# Side-chain substitutions in a minibinder against a MIP18 family-like protein

A surface that mixes hydrophobic side chains with acidic groups and exposed loop backbone poses a chemical problem: a binder must cover the nonpolar parts without leaving buried polar groups unpaired. The site examined here, on a MIP18 family-like domain-containing protein from Lactobacillaceae, was such a surface.

Target sequence: MDVAMTKQAALTRKETITQGYTALKTVIDPEIGIDLVNLGLIYDLEPQVSGVCVVTMTLTVMGCPLTDYLYTQISEALLTVDEISRVEINLVWDPIWTIDRISDEAKMELGI

Starting minibinder, 93 residues: PSPEFLEMIKNMNILELKQLIQYINNQVLRILVIFGRIRKAAAKILDKLGVSDKEKKKILKKIDKVLNKIHDYAAKKAYELEKEIRKEIEKRQ

Folding the sequences together gives this model.
């Protein structure tokens, strides 16, 4: 395998991940008013060669209308990325989410 | 934490205990959101009353002092509850 081709594939995957996080910054938690990335709810994005993107994330409150809304918004946001054709959500509770996972930018906006 | 709380967490499984920590942290976050809204509302009222920028800053600082005391109390209580929940999780491992 050509090392230059392997490096290009890794750079393309990194660009897809960066675009995915940028897209997810448009998904706002309607109760908190902060996007899911800055809230620290998105643990990982795994775009695959197949076009599937696996989102590993958590939720601090489980409720049917809000949960369905967020899943739809996450999927719609990620599908704007050319390399992503399908979204799968991996809901986890490890690591345990706490306020410390909120970004410094969002903490400043909240006044903390 | 109350004896009732300690008994409750003993009857919860590990998944429920982790979710409870996340819920407690979310409740503290909700308090911060409410405080931000209160502060914004106070700033709007002071603007409508024609208060000088110097006097506005002074009043908002006093409001922040009160809100910070309430937040510190809530955060301290949340930390105490989280500590007990983490102890319970640790016992089972």

All structures were computed, and each change in binding reflects how a structure prediction model rated the interface, not a measurement. Every candidate was built from and compared with the template, meaning the best design up to that point.

## Polar contacts along helix 2 and the target's Trp93 edge

The first candidate carried p.Arg30His in binder helix 2, where the arginine had formed a salt bridge with target Glu31. It ranked about level with the template and was not retained. His30 hydrogen-bonded to the same glutamate and lay against target Ile32, which may have offset the lost charge pair.

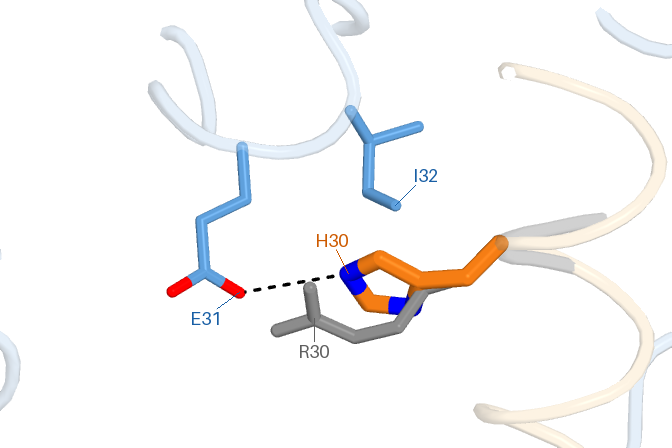
Substitution p.Arg30His beside target Glu31 and Ile32, with the old side chain gray, the new one orange and target residues blue. The close-ups each come from a single predicted structure, whose polar contacts are dashed; only those that persist from model to model count as bonds in the text.

Substitution p.Leu15Tyr replaced a helix 2 leucine that rested on target Trp93. Predicted binding was weaker. The tyrosine could not be placed reliably, so no contacts explained the loss.

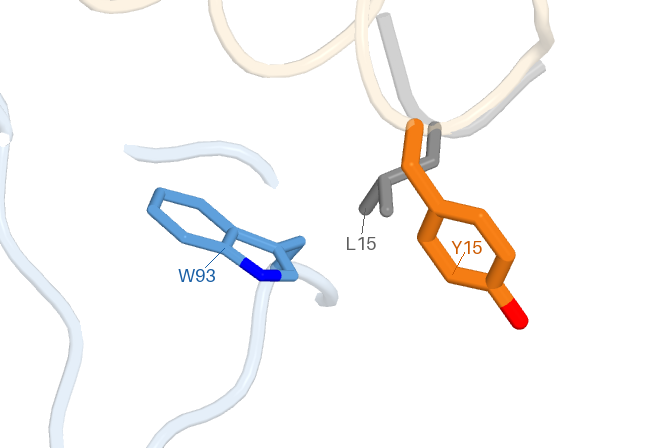
Substitution p.Leu15Tyr beside target Trp93.

The next candidate combined p.Asn25His and p.Arg30Gln. Binder Asn25 had touched target Trp97 and Thr98 and hydrogen-bonded to the Ile99 backbone, while binder Arg30 had paired with target Glu31. A large predicted loss followed. The modelled pose was uncertain, and neither substitution could be blamed alone.

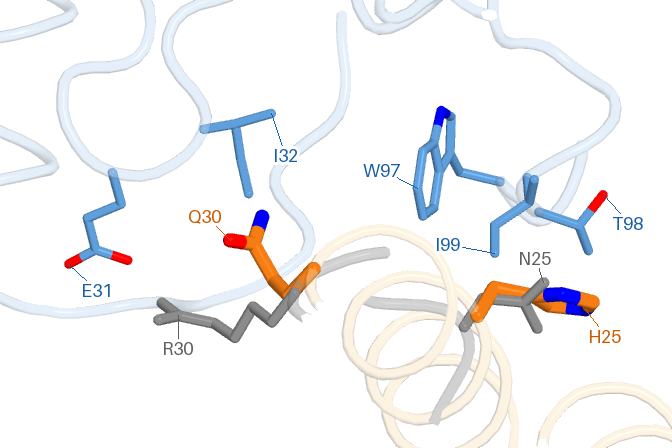
Substitutions p.Asn25His and p.Arg30Gln, laid onto the earlier design's pose, with target Glu31, Ile32, Trp97, Thr98 and Ile99.

Substitutions p.Lys18Ile, p.Arg30Met and p.Glu82Gln came together. Binder Lys18 had lain against target Ile96 and formed a salt bridge with Asp94, binder Arg30 had paired with target Glu31, and binder Glu82, in helix 3, had grazed target Thr98. The candidate ranked far lower. No dependable pose emerged, although removing positive charges opposite target carboxylates was a plausible cause.

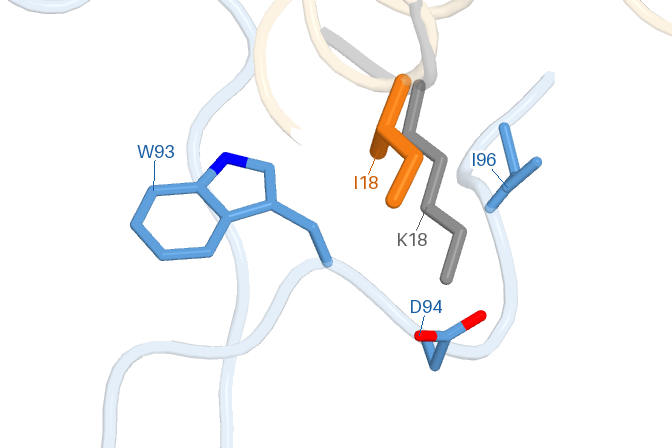
Substitution p.Lys18Ile, laid onto the earlier design's pose, with target Trp93, Asp94 and Ile96.

Another candidate paired p.Leu15Tyr with p.Arg86Tyr. The leucine had contacted target Trp93, and the helix 3 arginine had only brushed target Ile96 and Thr98. The pair was predicted to be harmless, and the template stayed unchanged. Binder Tyr15 lay against target Trp93, and binder Tyr86 and Gln22 against target Ile96, while binder Asn25 switched its backbone partner from target Ile99 to Trp97. Since p.Leu15Tyr alone had ranked lower, Tyr86 may have compensated for it.

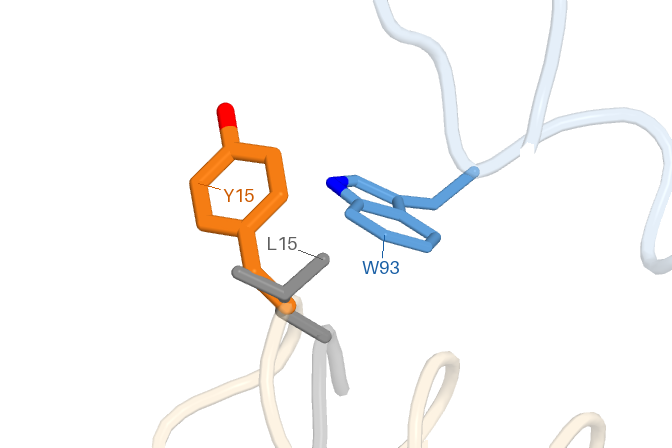
Substitution p.Leu15Tyr with target Trp93.

Substitutions p.Gln22Arg and p.Asn26Ile altered the middle of the interface. Binder Gln22 had hydrogen-bonded to target Thr58 and the backbones of Leu59 and Trp97, and binder Asn26 to target Thr60. This candidate ranked lower. Its geometry was unresolved, but isoleucine has no side-chain hydrogen-bonding groups, and arginine may have been a poor match for partners arranged around an amide.

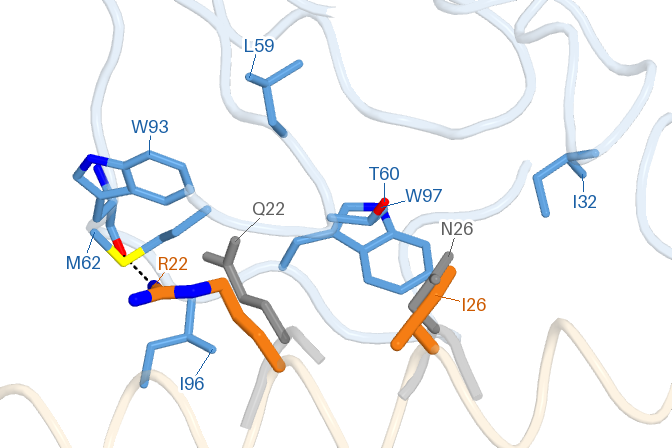
Substitutions p.Gln22Arg and p.Asn26Ile amid target residues including Leu59, Thr60 and Trp97.

## The target's C-terminus and central loops

Substitution p.His71Arg changed a helix 3 residue that had made no consistent contact with the target. Predicted binding was far stronger, and the candidate became the template. Arg71 only just reached target Gly111 and Ile112. A long, cationic side chain may have suited the end of the target chain, but such light contact did not explain the size of the gain.

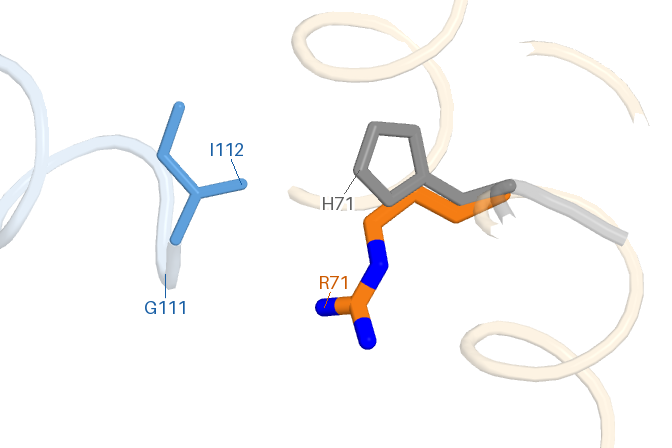
Substitution p.His71Arg near target Gly111 and Ile112.

In helix 2, p.Asn25Phe and p.Asn26Tyr replaced the asparagines that had hydrogen-bonded to the target's Ile99 backbone and Thr60, respectively. The pair was predicted to be helpful and was carried forward. Binder Phe25 covered target Trp97, Thr98 and Ile99, while binder Tyr26 hydrogen-bonded to target Asp29 and lay against Ile32, Thr60 and Val61. Elsewhere, binder Tyr79 gained a hydrogen bond to target Asp100. The rings probably buried more surface while the hydroxyl preserved polar pairing, though their contributions were not separated.

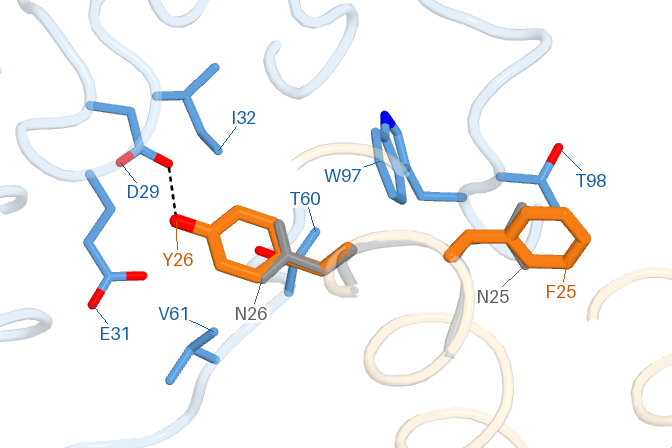
Substitutions p.Asn26Tyr and p.Asn25Phe with target Asp29, Ile32, Thr60, Val61, Trp97 and Thr98.

The following candidate carried p.Gln22Val and p.Val33Leu. The glutamine had hydrogen-bonded to target Thr58, Leu59 and Trp97, and the valine had touched target Ile32. It ranked far below the template. Binder Val22 met target Thr60 and Trp97 without hydrogen bonds, binder Leu33 additionally reached target Leu110, and binder Tyr26 lost its bond to target Asp29. Loss of the polar network was the likelier cause, although neither substitution was tested alone.

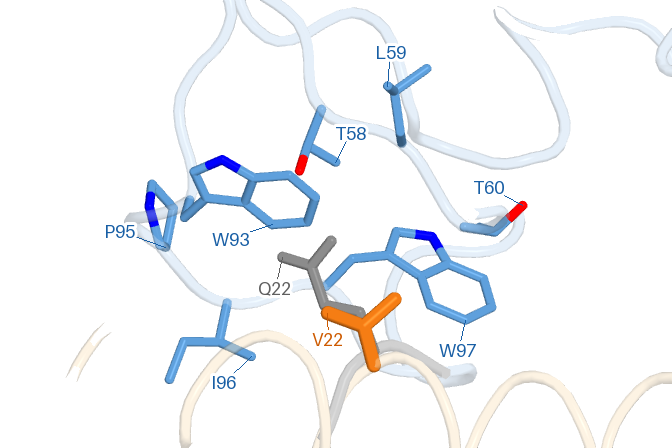
Substitution p.Gln22Val amid target residues including Thr58, Leu59, Thr60 and Trp97.

Substitutions p.Phe25Asn and p.Tyr26Asn were then combined with p.Tyr73Lys. The helix 2 rings had covered the target loops around Trp97 and Thr60, whereas binder Tyr73, in helix 3, had no stable target partner. The result was a predicted loss. The asparagines resumed their original contacts, Lys73 remained unengaged, and binder Tyr79 lost its bond to target Asp100. This supported the value of the aromatic pair, without excluding an effect of Lys73.

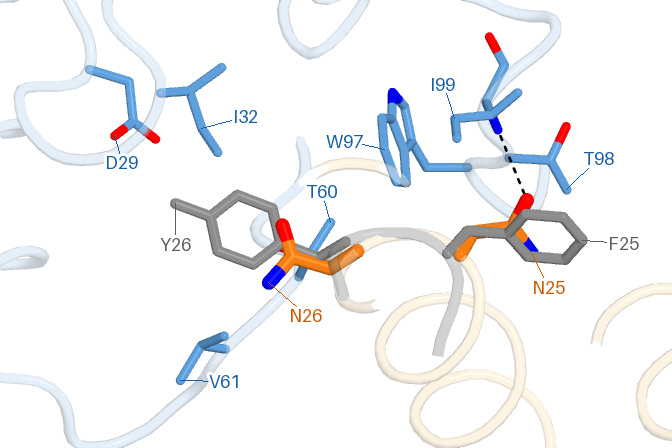
Substitutions p.Tyr26Asn and p.Phe25Asn with target Asp29, Ile32, Thr60, Val61 and Trp97 to Ile99.

A related candidate joined p.Phe25Asn and p.Tyr26Asn to p.Lys18Gln, replacing the same rings and a lysine that had touched target Trp93, Asp94 and Ile96. Predicted binding was far weaker. The asparagines behaved as before, and Gln18 still met target Trp93 and Ile96 but formed no salt bridge with Asp94. The steeper drop than in the preceding candidate suggested that this charge pair mattered.

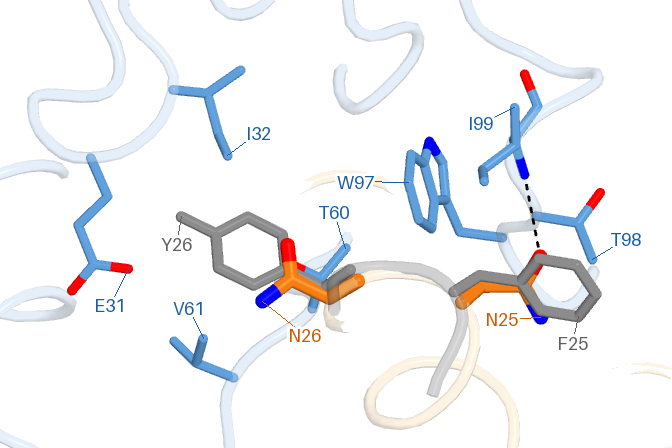
Substitutions p.Tyr26Asn and p.Phe25Asn with target Glu31, Ile32, Thr60, Val61 and Trp97 to Ile99.

## The hydrophobic patch around target Ile102 and Leu110

Substitution p.Leu29Phe enlarged a helix 2 residue seated among target Ile32, Trp97 and Ile102. It was predicted to be very harmful. The ring additionally reached target Leu39, Ile99, Leu110 and Ile112, but binder Lys18 lost its salt bridge to target Asp94, and binder Phe25 left target Trp97. The extra bulk may have shifted the helix, at a cost that the new contacts did not repay.

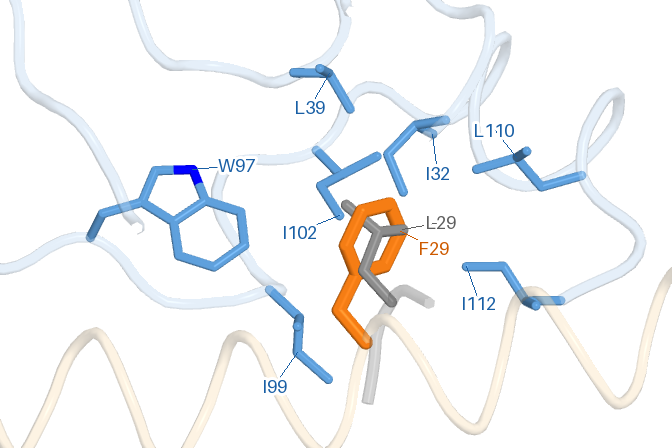
Substitution p.Leu29Phe among target Ile32, Leu39, Trp97, Ile99, Ile102, Leu110 and Ile112.

The next candidate carried p.Leu32Trp and p.Gly36Ala in helix 2 and p.Tyr79Arg in helix 3. The leucine had touched target Ile112, the glycine had lacked a steady partner, and the tyrosine had hydrogen-bonded to target Asp100. It ranked higher and became the template. Binder Trp32 spanned target Ile99, Leu110 and Ile112, binder Ala36 and Val33 met target Leu110, and binder Arg79 formed a salt bridge with target Asp100. Broader hydrophobic coverage and charge pairing could both have contributed.

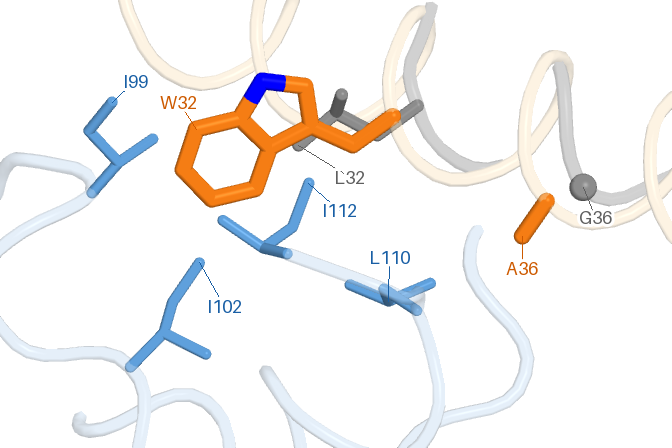
Substitutions p.Leu32Trp and p.Gly36Ala with target Ile99, Ile102, Leu110 and Ile112.

## The target loop from Trp93 to Thr98

Substitutions p.Tyr23Asn and p.Phe25Met replaced a helix 2 tyrosine that had skimmed target Thr60 and the ring covering target Trp97, Thr98 and Ile99. Predicted binding was essentially unchanged, and the template was kept. Asn23 remained peripheral, Met25 preserved the ring's partners, and binder Arg79 gained contact with target Ile99. A long, flexible side chain could apparently stand in for the ring in this setting.

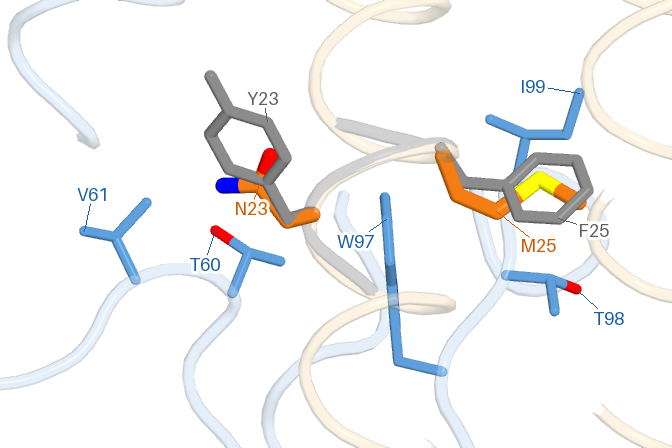
Substitutions p.Phe25Met and p.Tyr23Asn with target Thr60, Val61, Trp97, Thr98 and Ile99.

Substitution p.Phe25Leu changed only the residue lying across target Trp97, Thr98 and Ile99. The candidate ranked lower. Leu25 retained just target Thr98, suggesting that it lacked both the reach of phenylalanine or methionine and the hydrogen bond available to asparagine.

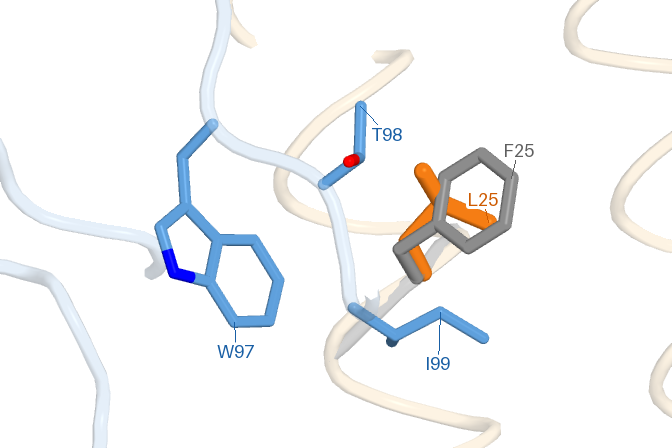
Substitution p.Phe25Leu beside target Trp97, Thr98 and Ile99.

Substitution p.Gln19Ile replaced a helix 2 glutamine that leaned on target Trp93. It was predicted to be neutral and was not adopted. Ile19 touched the same ring, so this contact probably did not depend on the amide.

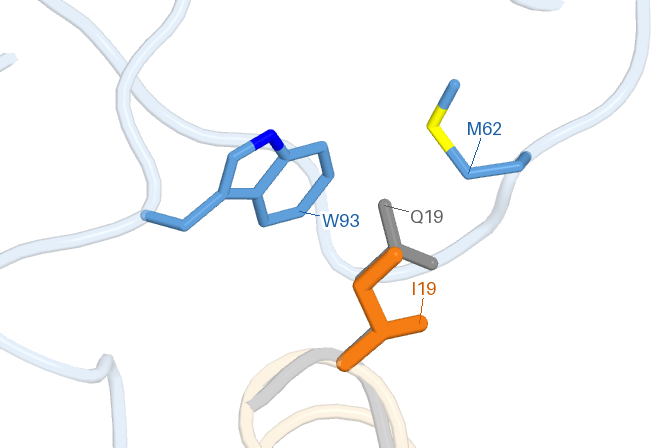
Substitution p.Gln19Ile near target Met62 and Trp93.

## The interface as a whole

The best design carried p.Asn25Phe, p.Asn26Tyr, p.Leu32Trp, p.Gly36Ala, p.His71Arg and p.Tyr79Arg. It ranked far higher than the starting design, and its interface was predicted with confidence.

Final sequence: PSPEFLEMIKNMNILELKQLIQYIFYQVLRIWVIFARIRKAAAKILDKLGVSDKEKKKILKKIDKVLNKIRDYAAKKARELEKEIRKEIEKRQ

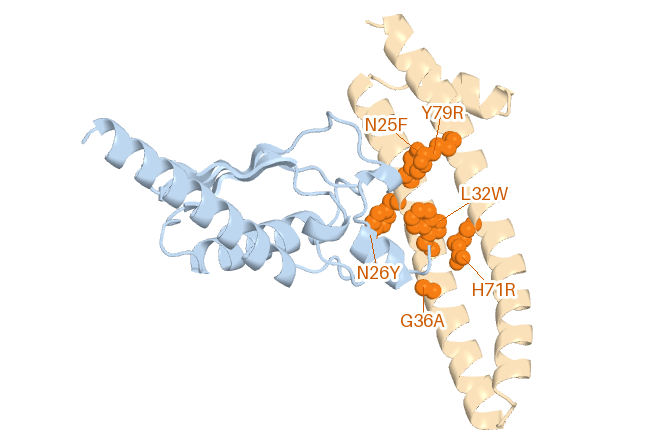
The whole final complex, with the target pale blue, the binder pale orange and side chains that differ from the start as orange spheres.

The predictions favored an interface carried by binder helix 2. Its apparent polar anchors were Lys18, opposite target Asp94, and Gln22, bonded to target Thr58 and nearby backbone. They also favored phenylalanine, or possibly methionine, at binder position 25, with Tyr26 reaching target Asp29. Binder Leu29 suited the hydrophobic patch, and Trp32 and Ala36 were favored as a group with Arg79, which faced target Asp100. Binder Arg71, near the target's C-terminus, gave the only predicted gain traced to a single substitution. Binder positions 19 and 30 tolerated isoleucine and histidine, respectively.

The predictions disfavored phenylalanine at binder position 29, leucine at 25, and tyrosine alone at 15. Every candidate that replaced binder Lys18 or Gln22 also ranked lower, although each carried other substitutions. Overall, added hydrophobic coverage was favored where those polar anchors stayed engaged.